The starting design was a 91-residue minibinder that laid its second and third helices against the target, a Xanthomonadaceae protein containing the dimerisation domain of translation elongation factor EFTs/EF1B. Every structure described here was computed, and every effect was obtained by comparing modelled interfaces, with nothing measured.

Target sequence: MNYTDRFIESYVHNGGIGVLIELGVSDPLIVKSDAFRQLAKDLAIHIAAMAPATVDDLMQQPFAKDPELTINKLVAMAADDFRDKIIILRFVRWSTEVQGPLQPEPPKSPAVIYNLRNPR

Starting binder sequence: NELSEELLEEVMEMIREVIQKIIENPLSPGLLKMMLILFHIYLKEIKKVLKDANDDDDDDAEEKIKKIVKNFVVTAVQLYREHIRELEEKQ

The two are predicted to dock like this:
């Protein structure tokens, strides 16, 4: 992976879905451009809508905004426009739907609440 | 601009009918949330085309909106089909 700088973008949908994505670039000036910031936001919203499991899955998905492009092609075209390399390093997608159906009633003792699983 | 308002309402009704059909056959609350995000993406794109046409006398705005609606339907169907496939694999 050839990158010297990183950029994190976020998207939250109505408190129910949250996304963070990290992009790598070689020229740190690119991350200040409106075009790059829009790409990062488009990717974060796409992840929220299309729920890819991994970066490899994400790269193969049709872009939610224009399904004639895959995410891989979208990123490659943007990288060409900037004359740089743009790499999707990682992402996380949280959803309040992760637990699925009904949960058991929590124990009466607060000590059983899973503090070790709290986000950082 | 009364033309762009009429077109926006017609497009919104078409999208609402697609979403209503999905709501009537809900497979999961998660799919509904994903479809609503998709709806908001496309609504924003349509509003942008209508705003630009009003500002710039753009006479191909209708064709741009037709393309956007086609892309919405394609993407929504793909998302729905993937959800069905995942449910069948759990069986």

On the binder's helix 2, Met34, Ile37 and Ile41 covered a largely nonpolar patch that included the target's helical Ile45, Ala48, Ala49 and Met50. Tyr42 gripped the backbone of a target loop at Ala64 and Lys65, while Lys33 and Glu45 formed salt bridges with the target's Glu97 and Lys65, respectively. Helix 3 lay across the target's Met50, Ala64 and Pro67, and its Lys67 paired with the target's Glu68.

G30E+M34R+D60E came out ahead of the starting design in the prediction. On helix 2, Gly30 had only grazed the target's Glu97, whereas Glu30 packed against it, formed a salt bridge with the target's Arg93 and hydrogen-bonded to Ser95. Arg34 gave up some of methionine's packing but donated hydrogen bonds to the target backbone at Ala49 and Met50, at the price of bringing a like charge near Arg93. Position 60 made no lasting contact, so the new polar bonds probably explained the gain. This mutant became the current lead.

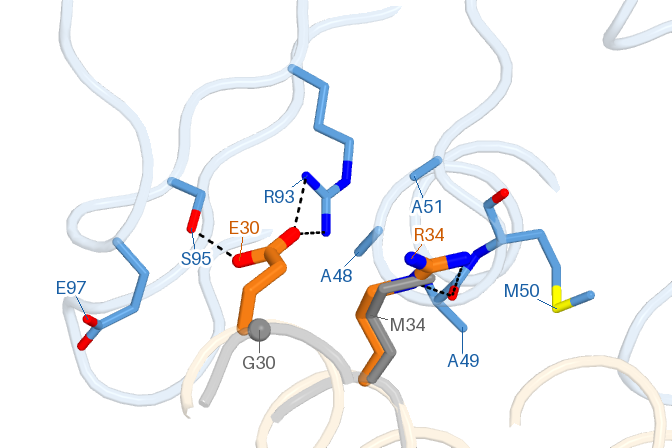
M34R and G30E are shown near the target's Ala49, Met50, Arg93, Ser95 and Glu97, with old side chains gray, new ones orange and target residues blue. Dashes in these pictures mark polar contacts in a single prediction; a bond that most other predictions lack is treated as absent in the text.

P29F+N71E+Q78L was predicted to diminish binding sharply. The binder's Pro29 had rested on the target's Glu97 and its Asn71 on Pro67, while Gln78 lay clear of the interface. The mutant could not be placed reliably, so any explanation was tentative, but Glu71 would have brought a negative charge toward a loop already carrying the target's Asp66 and Glu68.

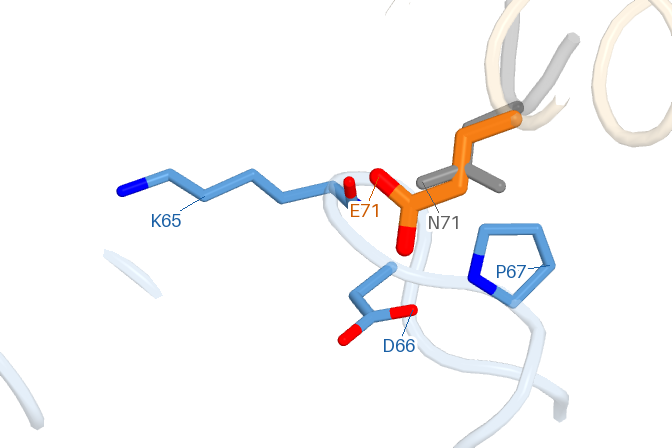
N71E is laid onto the earlier pose beside the target's Lys65, Asp66 and Pro67.

Predicted binding was also far weaker for I37L+K67E. The binder's Ile37 had nestled among the target's Tyr11, His13, Ala48 and Ala49, and its Lys67 had paired with Glu68. No dependable pose emerged. Leucine branches farther from the backbone than isoleucine and may have fitted poorly, while the charge reversal would have removed the salt bridge.

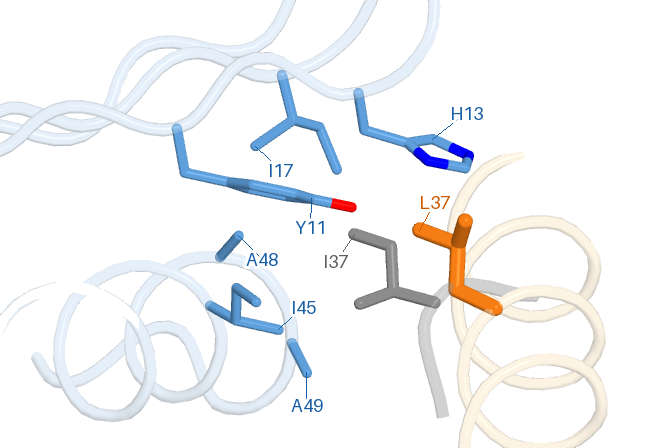
I37L is overlaid on the earlier pose among the target's Tyr11, His13, Ile45, Ala48 and Ala49.

K33Q+H40G+I41Q+N71D fell far behind the current lead in the prediction. In the lead, Lys33 had packed on the target's Gly16 and Ile17 and paired with Glu97, His40 had brushed His13, Ile41 had covered Ile45 and Lys65, and Asn71 had touched Pro67. The mutant's position was uncertain. Losing a positive charge, making a nonpolar contact polar and putting glycine in a helix could all have contributed.

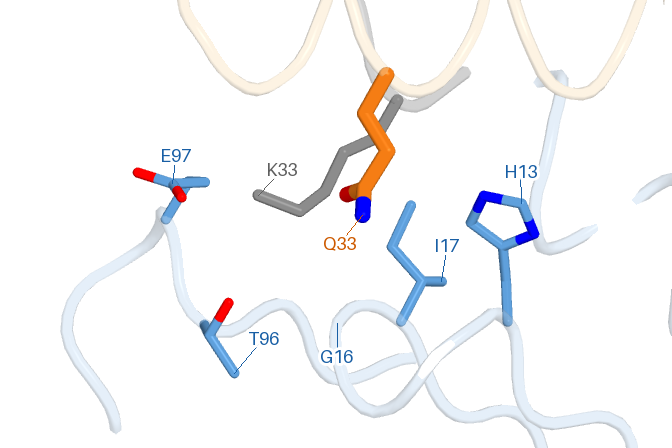
K33Q is set on the earlier pose near the target's Gly16, Ile17 and Glu97.

Y42T+I68L+N71Y was expected to be a much weaker binder. Thr42 lost the tyrosine's packing and backbone hydrogen bonds at the target's Ala64 and Lys65. The binder shifted, with Leu68 newly meeting the target's Lys65 and Tyr71 spreading from Pro67 onto Pro62 and Ala64. Meanwhile the binder's Ile41 and Glu45 lost their packing and salt bridge with Lys65. The new helix 3 contacts apparently could not compensate for the loosened helix 2.

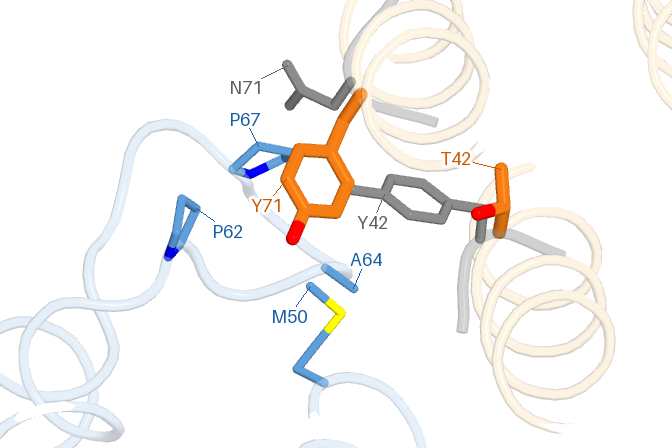
N71Y and Y42T appear near the target's Met50, Pro62, Ala64 and Pro67, with the old binder laid onto the new pose.

For L38V+I41D, predicted binding was much weaker. The binder's Leu38 had packed on the target's Ala49, and its Ile41 on Ile45 and Lys65. The model found no convincing placement. Aspartate against a nonpolar surface was the likelier problem, since burying a carboxylate means stripping away its water.

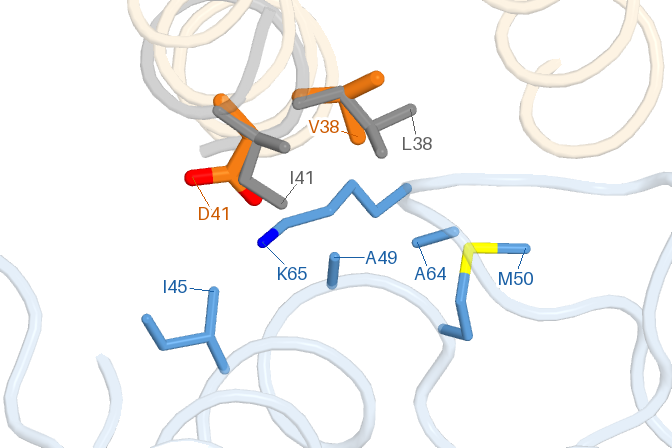
I41D and L38V are laid onto the earlier pose near the target's Ile45, Ala49 and Lys65.

R34W+I37L+L38W came out far behind in the prediction. All three binder positions had packed on the target's Ala49, and Arg34 had also bonded to the backbone there. The pose was unresolved, but two tryptophans may have crowded this closely fitted patch, and Leu37 was again a suspect.

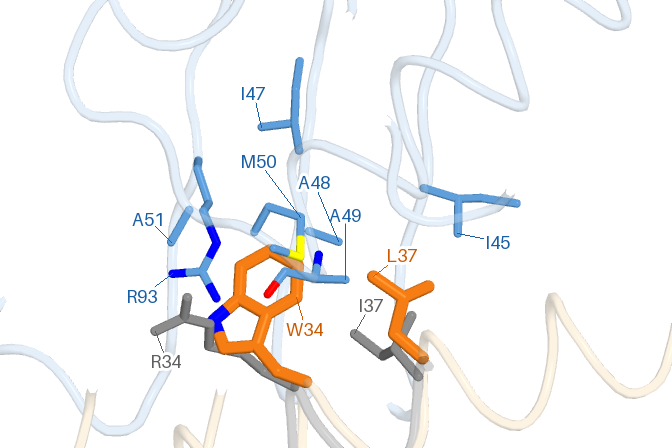
R34W and I37L are overlaid on the earlier pose near the target's Ala48, Ala49, Met50 and Arg93.

P29K+E30Y+R34Y+L79M was predicted to diminish binding greatly. It replaced the binder's polar links to the target's Arg93, Ser95 and backbone with aromatic rings, and altered the residues resting on the target's Glu97 and Met50. With no trustworthy pose, the loss of those links remained only a plausible cause.

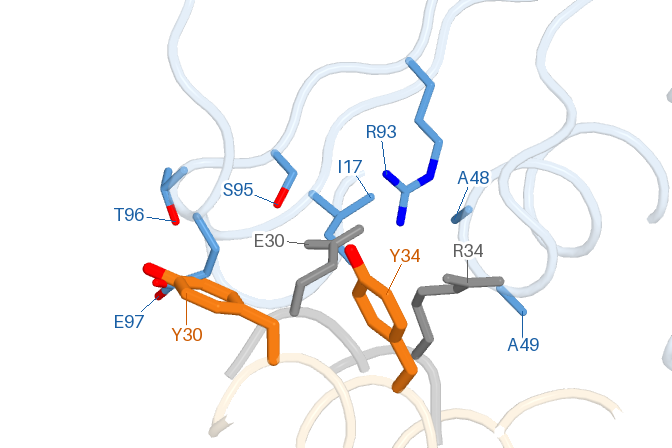
E30Y and R34Y are set on the earlier pose near the target's Ala49, Arg93, Ser95 and Glu97.

K33R+Y42T+N71G+R81E was expected to be a far weaker binder. Arg33 preserved the lysine's packing and its salt bridge to the target's Glu97, and position 81 stayed out of contact. Thr42, however, again let go of the target's Ala64 and Lys65, and Gly71 scarcely reached Pro67. The weakened hold on this target loop seemed the best explanation.

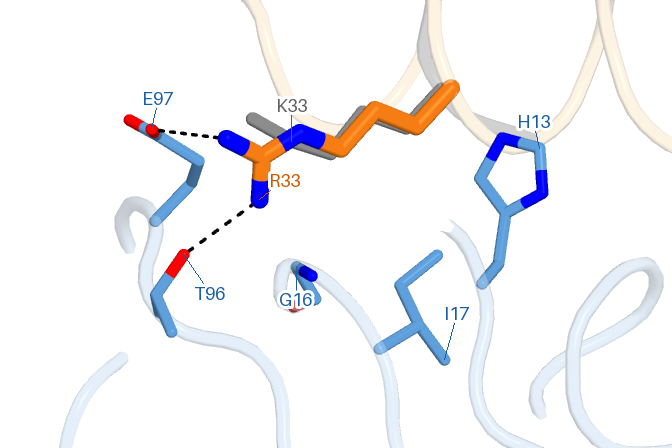
K33R is shown beside the target's Gly16, Ile17 and Glu97.

Predicted binding was weaker with E30M+E45K+K67R. Met30 packed on the target's Ile17, Ser95 and Glu97 but could not pair with Arg93. Lys45 exchanged a salt bridge with the target's Lys65 for a hydrogen bond to its backbone, and Arg67 lost touch with the target's Glu68. The added packing apparently did not make up for the missing charge pairs.

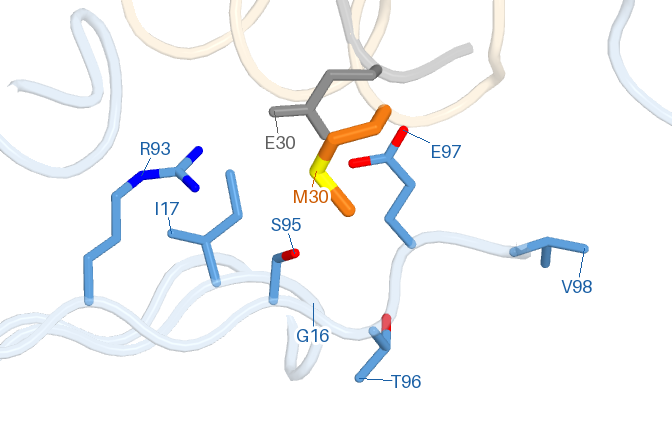
E30M is shown near the target's Ile17, Arg93, Ser95 and Glu97.

L36D+T75M was predicted to boost binding. On helix 2, Leu36 had only skimmed the target's His13, whereas Asp36 hydrogen-bonded to it. On helix 3, Met75 kept threonine's contact with the target's Met50 and extended to Pro67, a nonpolar span suited to a long, flexible side chain. Either mutation or both could have helped, and the pair was carried into the current lead.

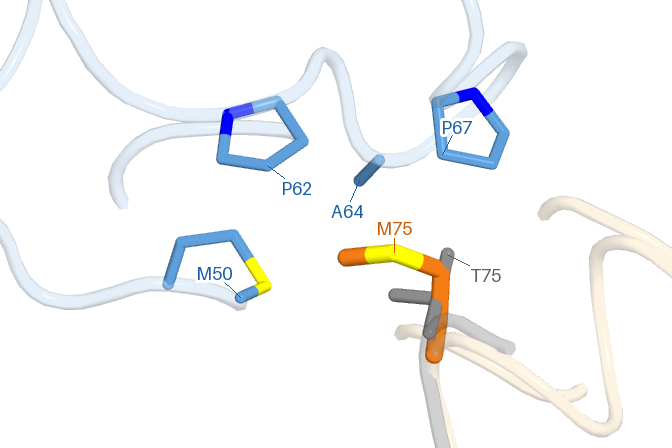
T75M is shown among the target's Met50, Pro62, Ala64 and Pro67.

L38T+K67E came out behind the current lead in the prediction. The binder's Leu38 had by now only brushed the target's Ala64, and Thr38 made similarly faint contact with Ala49 and Met50. Lys67 had also been a marginal contact, but Glu67 set a like charge beside the target's Glu68, and repulsion may have explained the decline.

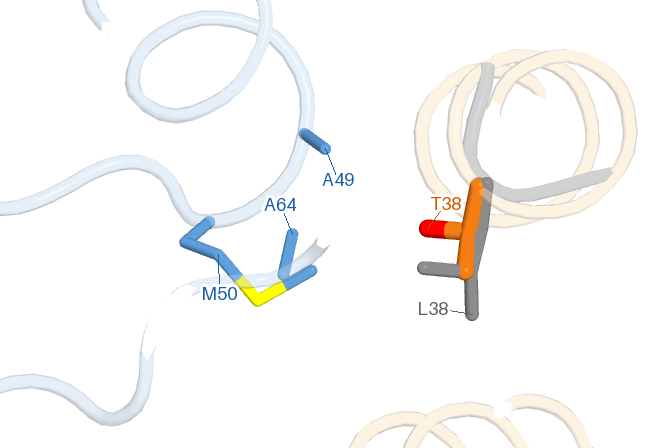
L38T is shown near the target's Ala49, Met50 and Ala64.

I37Y+L38F was expected to be a much weaker binder. The binder's Ile37 had fitted against the target's His13, Ala48 and Ala49, with Leu38 just reaching Ala64. The mutant had no reliable pose, which suggested that this part of helix 2 lacked room for the added rings.

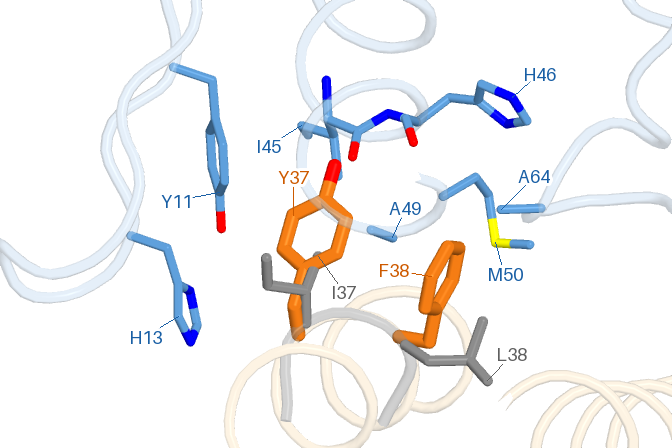
I37Y and L38F are laid onto the earlier pose near the target's Tyr11, His13, Ala49 and Ala64.

With R34A+Y42R+L79V, predicted binding was far weaker. Ala34 lost arginine's backbone hydrogen bonds and hardly reached the target's Ala49, while Val79 still packed on Met50. Arg42 kept the hydrogen bonds to the target backbone at Ala64 and Lys65 but no longer packed on Ala64, and the binder's Glu45 lost its salt bridge to Lys65. Those hydrogen bonds were thus not enough, perhaps because the tyrosine ring or the long side chain at position 34 was needed too.

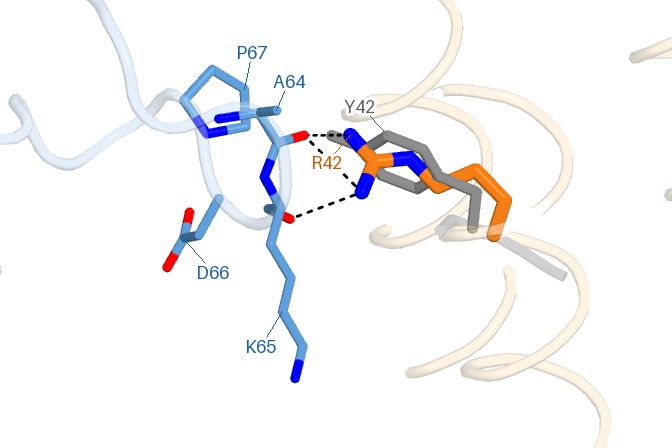
Y42R is shown beside the target's Ala64, Lys65, Asp66 and Pro67.

I37V+E62R+V74Y+E82K came out ahead in the prediction. Val37, smaller than isoleucine but branched at the same carbon, kept its contacts with the target's His13, Ala48 and Ala49 and added Ile45. Two helix 3 positions joined the interface, as Tyr74 packed on the target's Pro67 and Lys82 hydrogen-bonded to the backbone of Ala51, while position 62 remained clear. The binder's Asp36 gained a hydrogen bond to the target's Asn14, although Arg34 traded its backbone bonds for packing on Ala51. The broader contact probably accounted for the gain, and this mutant became the current lead.

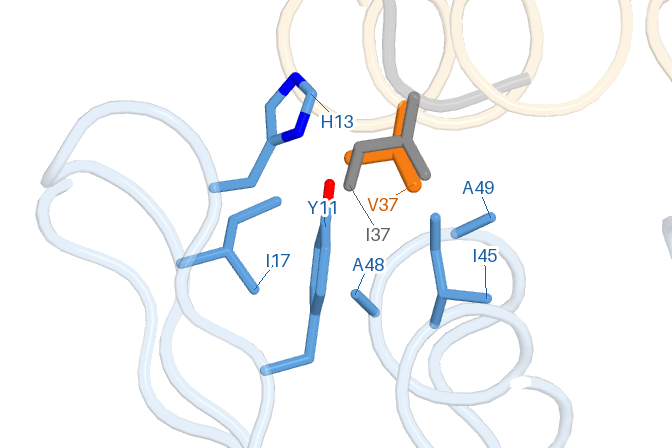
I37V is shown among the target's His13, Ile45, Ala48 and Ala49.

K33L+H40D+M75N was predicted to diminish binding. Leu33 retained lysine's packing but lost the salt bridge to the target's Glu97, and Asp40 gave up histidine's packing on the target's His13. Asn75 made a backbone hydrogen bond to the target's Ala64, where methionine had covered Met50, Pro62, Ala64 and Pro67. The binder's Arg34 regained its backbone bonds and Lys82 lost its own. On balance, the new hydrogen bonds seemed not to repay the lost packing and charge pairing.

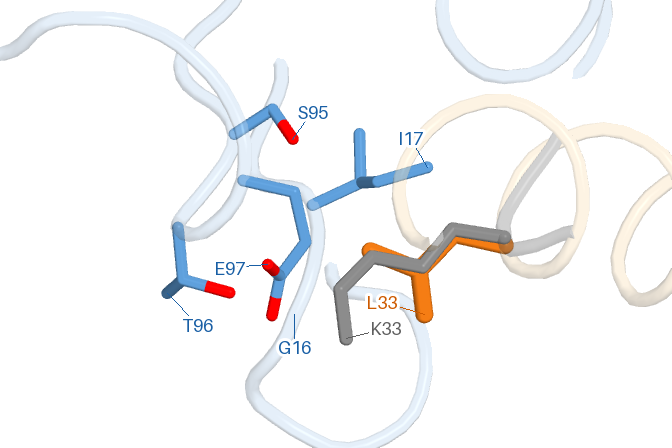
K33L is shown near the target's Gly16, Ile17 and Glu97.

The best design overall therefore combined G30E+M34R+D60E, L36D+T75M and I37V+E62R+V74Y+E82K. It had a confidently modelled interface and was expected to be a far stronger binder than the starting design.

Final binder sequence: NELSEELLEEVMEMIREVIQKIIENPLSPELLKRMDVLFHIYLKEIKKVLKDANDDDDDEAREKIKKIVKNFVYMAVQLYRKHIRELEEKQ

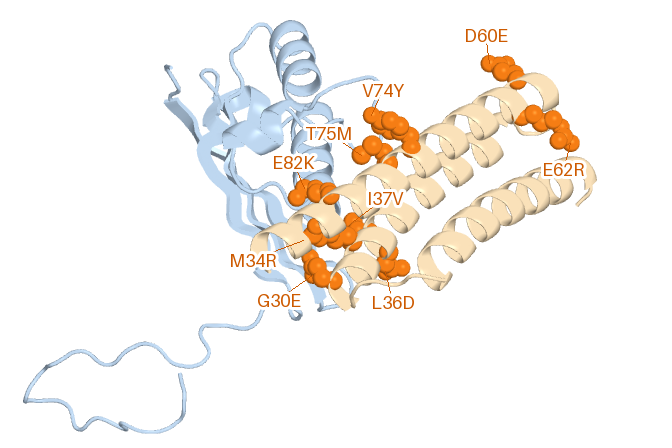
The whole final complex is shown with the target pale blue, the binder pale orange and side chains that differ from the start as orange spheres.

Because mutations always came in groups, the role of each position remained an inference. At the centre of helix 2, the predictions favored compact nonpolar side chains, Val37 and Ile41, over the target's Ile45, Ala48 and Ala49, with a long Arg34 alongside and Tyr42 holding the loop at Ala64 and Lys65. Around this core they favored complementary polar groups: Glu30 for the target's Arg93 and Ser95, Lys33 for Glu97, Asp36 for His13 and Asn14, and Glu45 for Lys65. On helix 3 they favored Tyr74, Met75 and Leu79 across the nonpolar surface formed by the target's Met50 and Pro67, flanked by Lys67 near Glu68 and Lys82 at the Ala51 backbone. They disfavored mutants with aromatic rings at binder positions 34, 37 or 38, leucine at 37, a polar residue at 41, a replacement for Tyr42, or an acid at 67 or 71 facing the target's acidic loop.